The target was a GP-PDE domain-containing protein from Alistipes.

Target sequence: MEYIAFDYTTCKRIVNALPGAMVQYLNGDLAPAAVRQDGIGGIDYRFSAYSGNPGWVKEAHVNGMVTNVWTVDTVQDMMTCIAWGMDFITTNNPETLKELLTRTFVSAN

Starting minibinder sequence: QRPVPPELLRGGPPEERPKDDDGIPILYPRLSVPVDAEEPSEEEREAAARAAREALRDLPGIEIEPAGTQYAYPIRYSQ

Folding the sequences together gives this model.
């Protein structure tokens, strides 16, 4: 289970109250390095935040962060997220994602 | 596929965040689901929300919503 919030101050409060909880910031207005500096271990940004800021997935990973993206419902945008190295996709179309992952990764079910 | 209200299909509005009732920020407990797994039951979603409320009972000024049906799906299989 993850703790996700649009309010950045709330993300910081939760991370301080529950060390080791997975907290992911939703609003997409901060670079991953800035989020990590406040002790937040993940980001969960809208697709357009990543497309408008090339390298943010890589930056998050260099900082040891988990990445998620919302809401990605098309095969083309899913393929883009896979190419970025996204850890998670939030989607209304999980069967489409399953089919795509089967083509992309041998061990996908 | 299940019908989803238009405001839920995007995960959130692009120019504004979801409003709280009294200016109190909202926490969303979210479940991550393997793409080949069954979707969590309503009971499991309610249990996640209860767990978040219990964990944060001493932290005032946060509203906790029930876990929704927009799940995070891992791109890489995790053990």
């Amino acid at each position: 289970m993850e703790y996700i919030a649009f309010d950045y101050t709330t993300c910081k409060r939760i991370v301080n109250a529950l060390p080791g909880a997975m907290v992911q910031y939703l609003n997409g207005d901060l670079a991953p390095a800035a989020v990590r500096q406040d002790g937040i271990g993940g980001i969960d940004y809208r697709f357009s935040a990543y497309s408008g800021n090339p390298g943010w997935v890589k930056e998050a990973h260099v900082n040891g962060m988990v990445t998620n993206v919302w809401t990605v419902d098309t095969v083309q945008d899913m393929m883009t997220c896979i190419a970025w190295g996204m850890d998670f996709i939030t989607t209304n179309n999980p069967e489409t994602l399953k089919e795509l992952l089967t083509r992309t990764f041998v061990s996908a079910n | 596929q299940r019908p989803v209200p238009p405001e839920l299909l995007r995960g959130g509005p692009p120019e504004e965040r979801p409003k709280d009732d009294d200016g109190i920020p909202i926490l969303y407990p979210r479940l991550s689901v393997p793409v080949d797994a069954e979707e969590p039951s309503e009971e499991e979603r309610e249990a996640a929300a209860r767990a978040a409320r219990e964990a944060l009972r001493d932290l005032p000024g946060i509203e906790i919503e029930p876990a929704g049906t927009q799940y995070a799906y891992p791109i890489r299989y995790s053990q």

All structures and binding effects described here were predicted by computation, and none was measured.

## Mutant 1

Leu9→Ser + Pro29→Val ranked better than the starting binder and became the current lead. In the binder's first strand, Pro29 had contacted only target Met1, whereas valine also reached Tyr3. Valine suits an extended strand better than proline, which may have helped. In the first helix, Ser9 gave up a marginal contact with target Asn92. The effects of the two mutations were not separated.

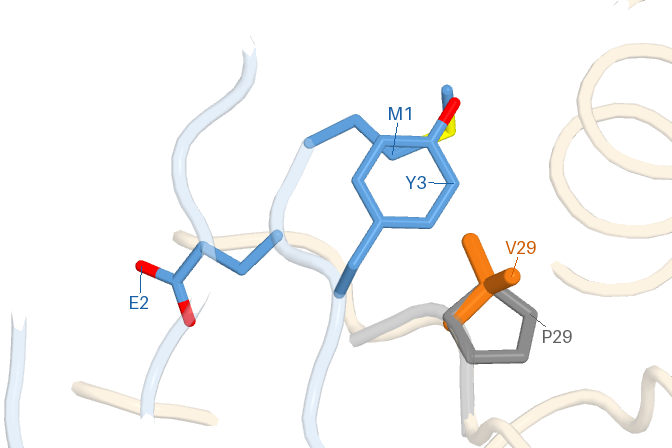
Pro29→Val, with the old side chain in gray, the new one in orange, and target Met1, Glu2 and Tyr3 in blue. In every panel, a dashed line is a polar contact in that particular model; the text goes by what most predictions agree on, which may be fewer bonds.

## Mutant 2

The predicted effect of Lys19→Arg + Leu56→Lys was strongly negative, and the lead was kept. The mutant could not be placed reliably on the target. Loop residue Lys19 had made no stable contact, but Leu56, in the second helix, had rested against target Ile14 and Leu18. Putting a charge into that hydrophobic patch was the likelier cause.

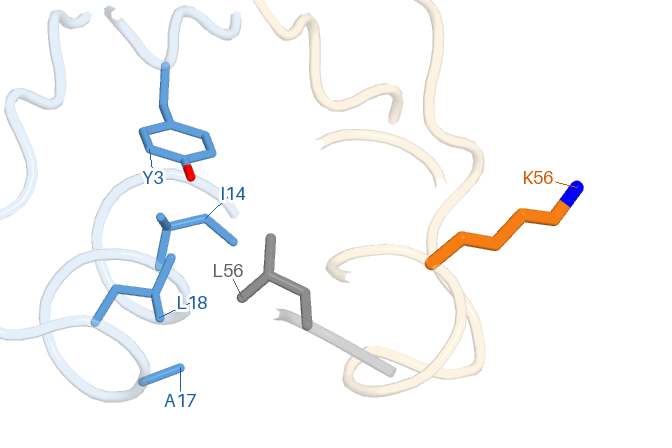
Leu56→Lys, superimposed on the earlier design's pose, with target Tyr3, Ile14, Ala17 and Leu18.

## Mutant 3

Arg30→Met + Ala52→Arg ranked far below the current lead and gave no dependable binding geometry. In the first strand, Arg30 had formed salt bridges with target Glu2 and Asp44 and a hydrogen bond to Gln24, which methionine could not be expected to replace. In the second helix, Ala52 had sat against target Tyr3, where a long, charged side chain may not have fitted.

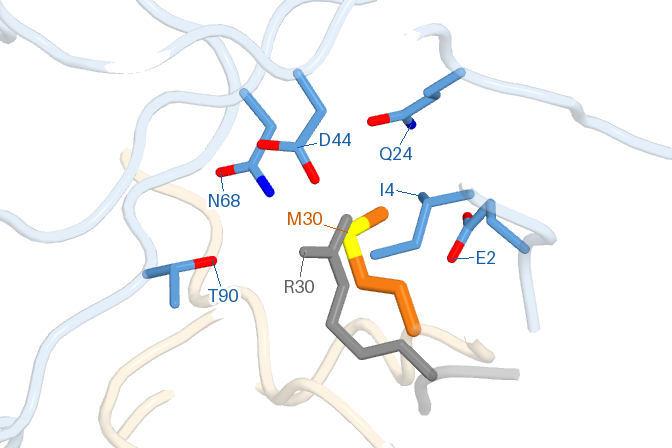
Arg30→Met among target residues including Glu2, Ile4, Gln24 and Asp44.

## Mutant 4

Ala52→Ser + Gln79→His left the ranking essentially unchanged and was not carried forward. Serine kept alanine's contact with target Tyr3 and added a hydrogen bond to it, suggesting that a small polar group could be accommodated. The binder's last residue engaged the target in neither form.

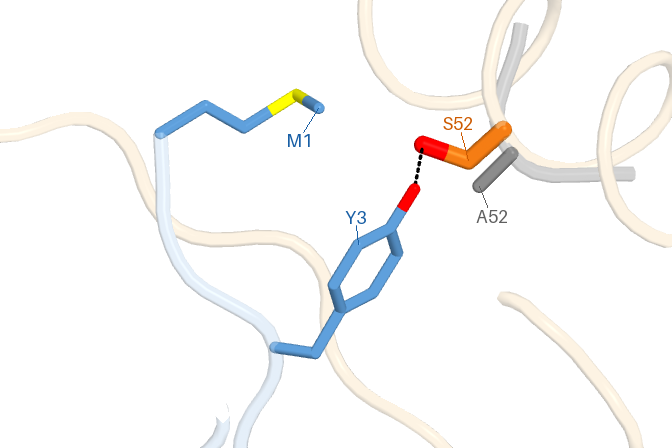
Ala52→Ser beside target Met1 and Tyr3.

## Mutant 5

Pro25→Val + Pro74→Arg ranked level with the current lead, which stayed in place. Valine extended the loop contact at position 25 from target Asp7 to Thr10, and Arg74, in the third strand, lay against target Phe88 as proline had. Binder Glu15 and Arg17 gained contacts while Leu27 and Ile75 lost some, so the changes may have offset each other.

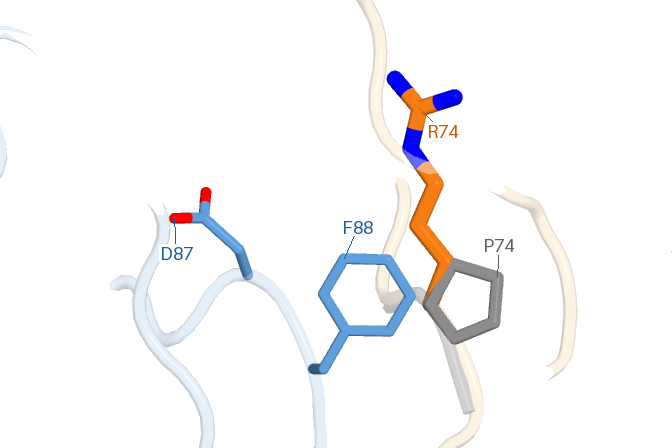
Pro74→Arg next to target Asp87 and Phe88.

## Mutant 6

The predicted effect of Tyr73→Thr + Tyr77→Ile was neutral, and neither mutation was adopted. In the third strand, Tyr73 had made a backbone hydrogen bond with target Ile89 and covered Thr91, Pro94 and Leu97. Threonine only grazed Ile89, and position 77 remained unengaged. Binder Glu15 gained a salt bridge with target Arg46, but the contacts did not clearly explain why losing the ring cost so little.

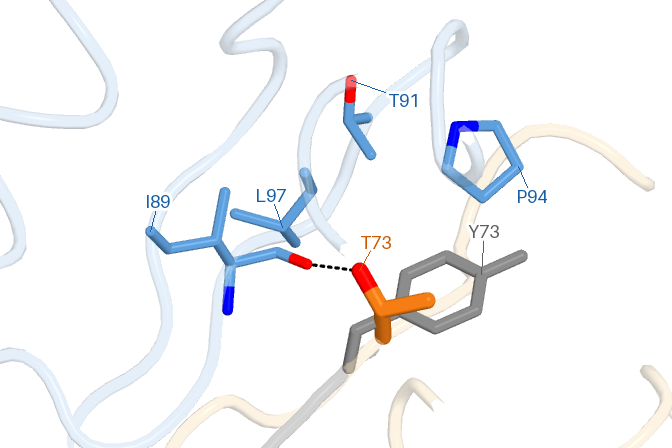
Tyr73→Thr with target Ile89, Thr91, Pro94 and Leu97.

## Mutant 7

With Glu16→Gln + Ala52→Met, the modelled interface deteriorated, and the pair was dropped. Gln16, in a loop, only brushed target Phe6. Met52 kept the contact with target Tyr3 and reached Leu18, but binder Leu27 lost target Thr10. Despite further gains at binder Asp36 and Tyr77, the extra bulk at position 52 may have disturbed the seating of the helix.

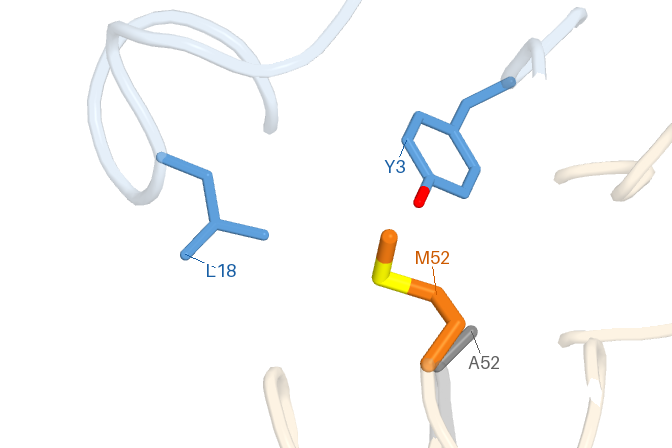
Ala52→Met beside target Tyr3 and Leu18.

## Mutant 8

Pro18→Lys + Pro74→Ile improved the modelled interface and became the current lead. In the previous lead, loop residue Pro18 had no persistent contact. Lysine lay against target Phe6 and Asp7, plausibly matching its hydrocarbon stem to the ring and its charge to the acid. Ile74 preserved the contact with target Phe88, which binder Ser32 now also reached. Either mutation could have contributed.

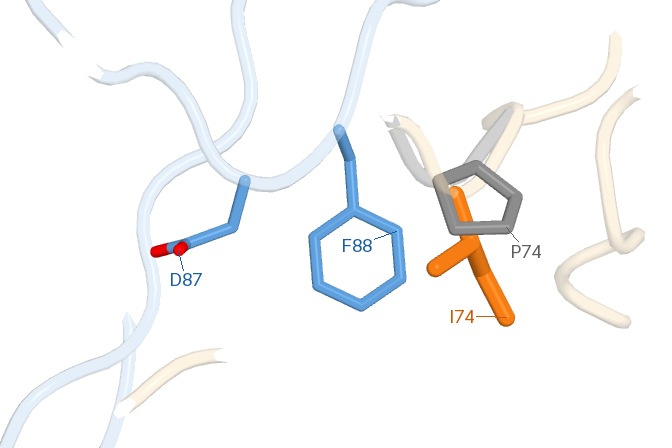
Pro74→Ile next to target Asp87 and Phe88.

## Mutant 9

By the model, Tyr28→Thr + Ala52→Leu was much less likely to bind than the current lead, and it was discarded. Thr28 kept the first strand's backbone pairing with target Ile4, and Leu52 still met target Tyr3. Further along the helix, however, binder Ala55 lost target Leu18 and binder Leu56 lost target Ile14. This again suggested crowding at position 52, although a cost from removing the Tyr28 ring could not be excluded.

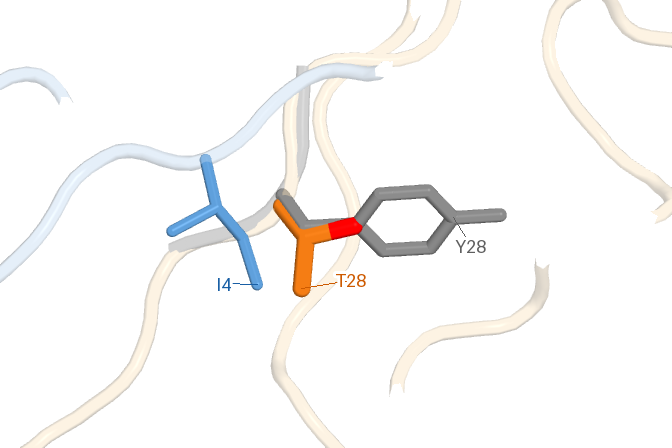
Tyr28→Thr alongside target Ile4.

## Mutant 10

Val29→Tyr + Ile62→Gln ranked lower and was not retained. Tyrosine contacted target Met1 and Tyr3 just as valine had, finding no new partner for its bulk. Loop residue Ile62 had nestled against target Thr10 and Arg13, whereas glutamine offered only a hydrogen bond to Arg13. That bond may have been a poor exchange for nonpolar contact.

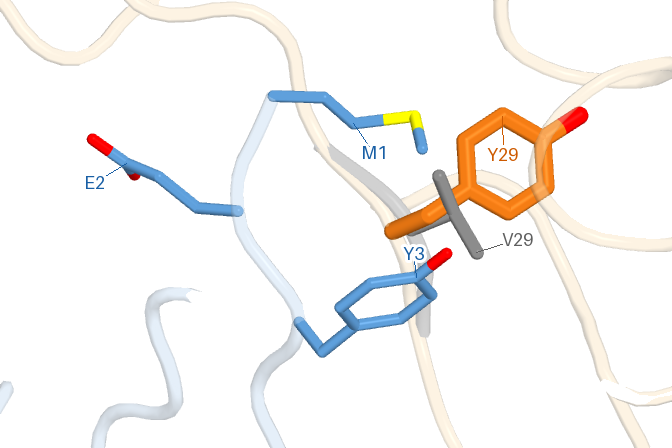
Val29→Tyr with target Met1, Glu2 and Tyr3.

## Mutant 11

Arg2→Met + Gln70→Leu made no appreciable difference to the ranking, so the lead stood. Binder position 2 stayed out of the interface. Loop residue Gln70 had hydrogen-bonded to target Thr71 and Asn92, while leucine leaned on Thr90 instead. Those hydrogen bonds therefore appeared to be replaceable.

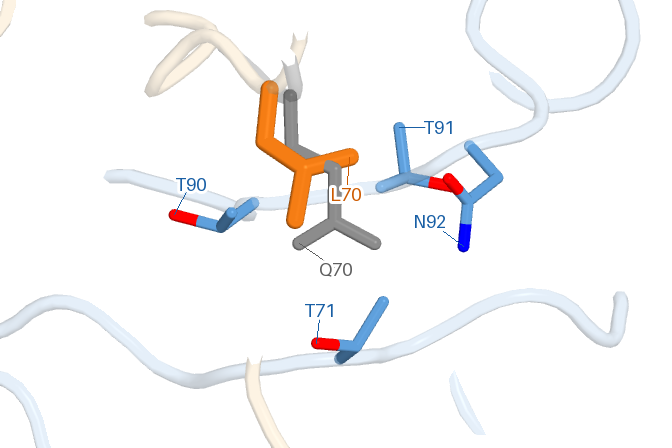
Gln70→Leu among target Thr71, Thr90, Thr91 and Asn92.

## Mutant 12

The predicted effect of Lys19→Val + Glu63→Arg was positive, making this mutant the current lead. Lys19 had only skimmed target Asp7, and valine made no lasting contact. Position 63, in the second strand, had no stable partner on the target before or after, and binder Ala48 lost target Met1. The contacts did not account for the gain.

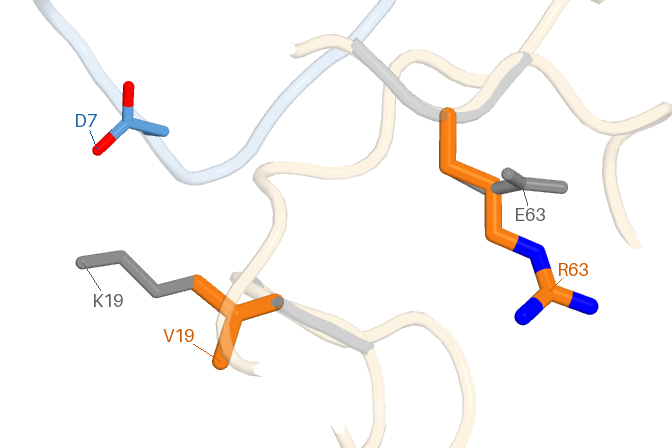
Lys19→Val + Glu63→Arg, shown with target Asp7.

## Mutant 13

Pro34→Ser + Ile74→Pro ranked about the same as the current lead and was set aside. Loop position 34 remained unengaged, and the restored proline still met target Phe88. Binder Asp36 gained a salt bridge with target Lys98, while binder Leu31 and Ser32 lost contacts. Tolerance of this reversion hinted that Lys18 had mattered more than Ile74 in mutant 8.

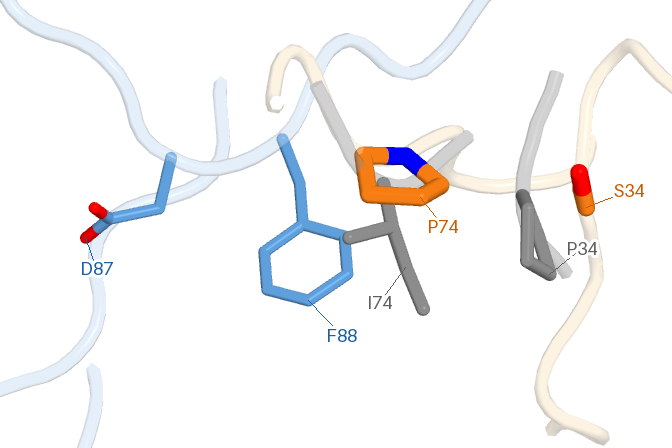
Pro34→Ser + Ile74→Pro, shown with target Asp87 and Phe88.

## Mutant 14

The modelled interface deteriorated with Lys18→Ser + Leu27→Met, and the lead was unchanged. The short serine scarcely reached target Phe6 and Asp7. In the first strand, Met27 kept leucine's contacts with target Tyr3 and Ile14 but lost Thr10, and binder Val29 lost target Tyr3. Looser contact at either mutated site could have been responsible.

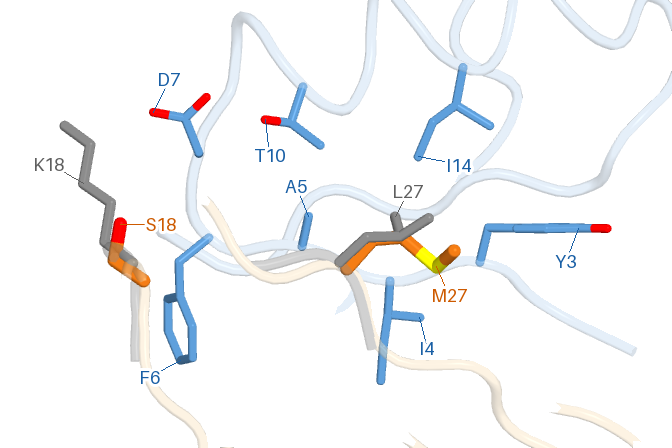
Lys18→Ser + Leu27→Met with target residues including Tyr3, Phe6, Asp7, Thr10 and Ile14.

## Mutant 15

By the model, Glu16→Thr + Arg30→Asn was about as likely to bind as the current lead, and it was not adopted. Asn30 lost the salt bridges to target Glu2 and Asp44, but kept the backbone pairing with Glu2 and made a further hydrogen bond to it. Thr16 settled against target Phe6, possibly compensating. The salt bridges thus seemed dispensable here, which pointed toward Ala52→Arg as a liability in mutant 3.

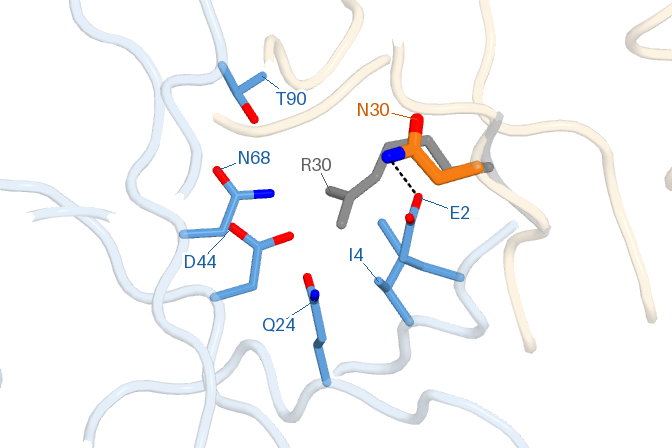
Arg30→Asn among target residues including Glu2, Ile4, Gln24 and Asp44.

## Mutant 16

Val35→Ile + Ile75→Glu had a neutral predicted effect, and the lead was retained. Both positions lay in loops. Ile35 kept target Leu97 and Lys98 and exchanged Leu101 for Pro94. Ile75 had contacted target Met86, Asp87, Ile89, Leu97 and Leu101, with a backbone hydrogen bond to Asp87, whereas glutamate merely brushed Asp87. Binder Tyr77 picked up target Leu101, but the contacts did not otherwise explain why so large a loss was tolerated.

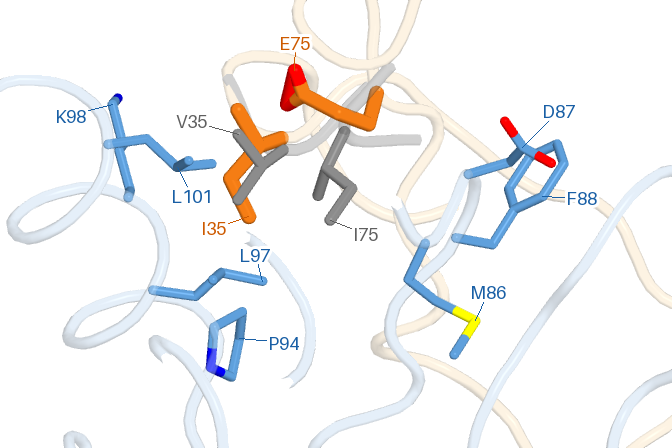
Val35→Ile + Ile75→Glu with target residues including Met86, Asp87, Pro94, Leu97, Lys98 and Leu101.

## Mutant 17

Leu27→Phe + Arg76→Ile ranked far worse and was rejected. Phenylalanine added target Ala5 to leucine's contacts, yet binder Ile62 lost target Thr10 and Arg13, as though the ring had displaced it. In the terminal loop, Ile76 kept the backbone bond with target Asp87 and reached Ile89, but lost arginine's hydrogen bond to Gly85 and contact with Met86. Both mutations may have carried a cost.

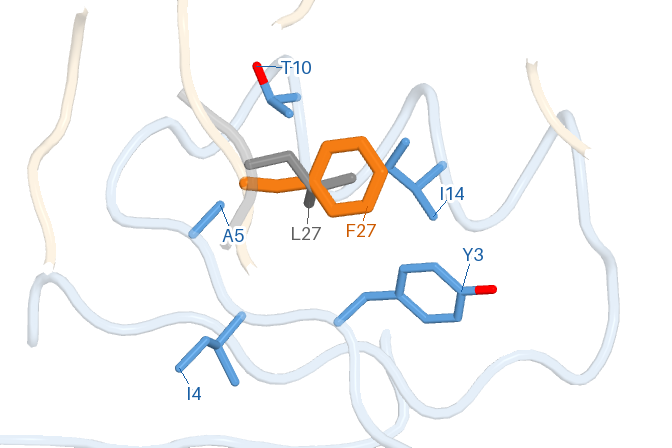
Leu27→Phe with target Tyr3, Ile4, Ala5, Thr10 and Ile14.

## Mutant 18

For Leu8→Tyr + Leu27→Tyr, the predicted effect was strongly negative, and neither mutation was kept. Position 8, in the first helix, stayed outside the interface. Tyr27 additionally reached target Ala5 and Cys11, but binder Ile62 again lost target Arg13. The recurrence suggested that an aromatic ring was too bulky at position 27, even though it touched more of the target.

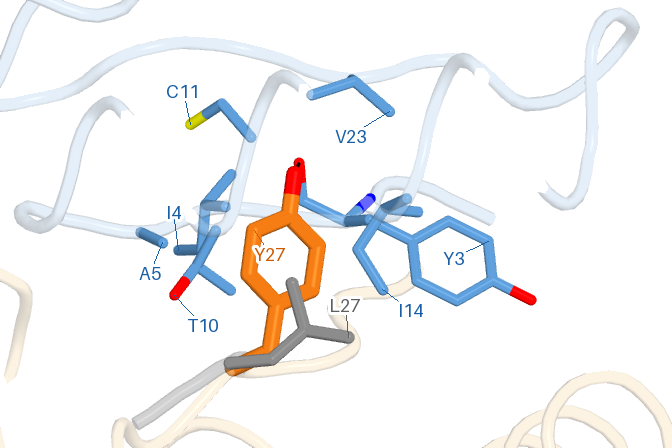
Leu27→Tyr with target residues including Tyr3, Ala5, Thr10, Cys11 and Ile14.

## Final design

Mutant 12 was the best design overall and ranked far higher than the starting binder. It carried Leu9→Ser + Pro18→Lys + Lys19→Val + Pro29→Val + Glu63→Arg + Pro74→Ile, and its interface was predicted with confidence.

Final sequence: QRPVPPELSRGGPPEERKVDDDGIPILYVRLSVPVDAEEPSEEEREAAARAAREALRDLPGIRIEPAGTQYAYIIRYSQ

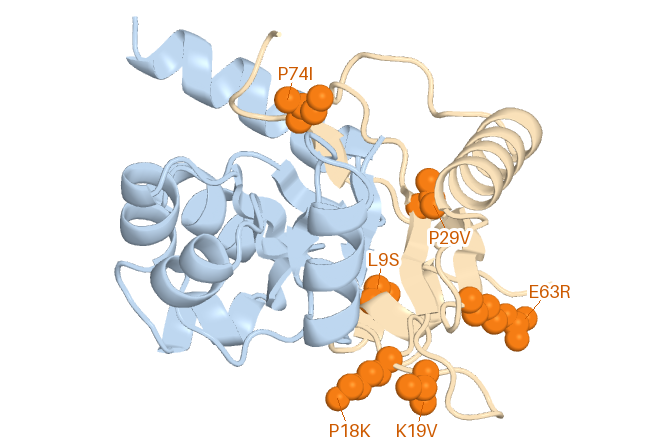
The whole final complex, with the target in pale blue, the binder in pale orange and side chains that differ from the start as orange spheres.

## What the predictions favored

The favored binder paired its backbone with two stretches of the target. Binder Tyr28 and Arg30 bonded to target Ile4 and Glu2, while binder Tyr71, Tyr73, Ile75 and Arg76 ran along target Thr91, Ile89 and Asp87. Because mutations always came in pairs, the preferences at single positions remained inferences.

The most sensitive region was the target surface formed by Tyr3, Thr10, Arg13, Ile14 and Leu18. Around it, the predictions favored a binder with medium-sized aliphatic side chains (Leu27, Val29, Leu56 and Ile62) and a small residue, alanine or serine, at position 52. They also favored a long side chain, lysine, at position 18 against target Phe6 and Asp7. Position 30 accepted arginine or asparagine, both polar partners for target Glu2, and positions 70 and 73 to 75 tolerated very different side chains.

The changes to avoid, by the model, were aromatic rings at binder position 27, bulk at 52, a positive charge at 56 and, less certainly, a polar residue at 62. Preserving the fit of neighboring hydrophobic residues appeared to matter more than adding contacts with a larger side chain.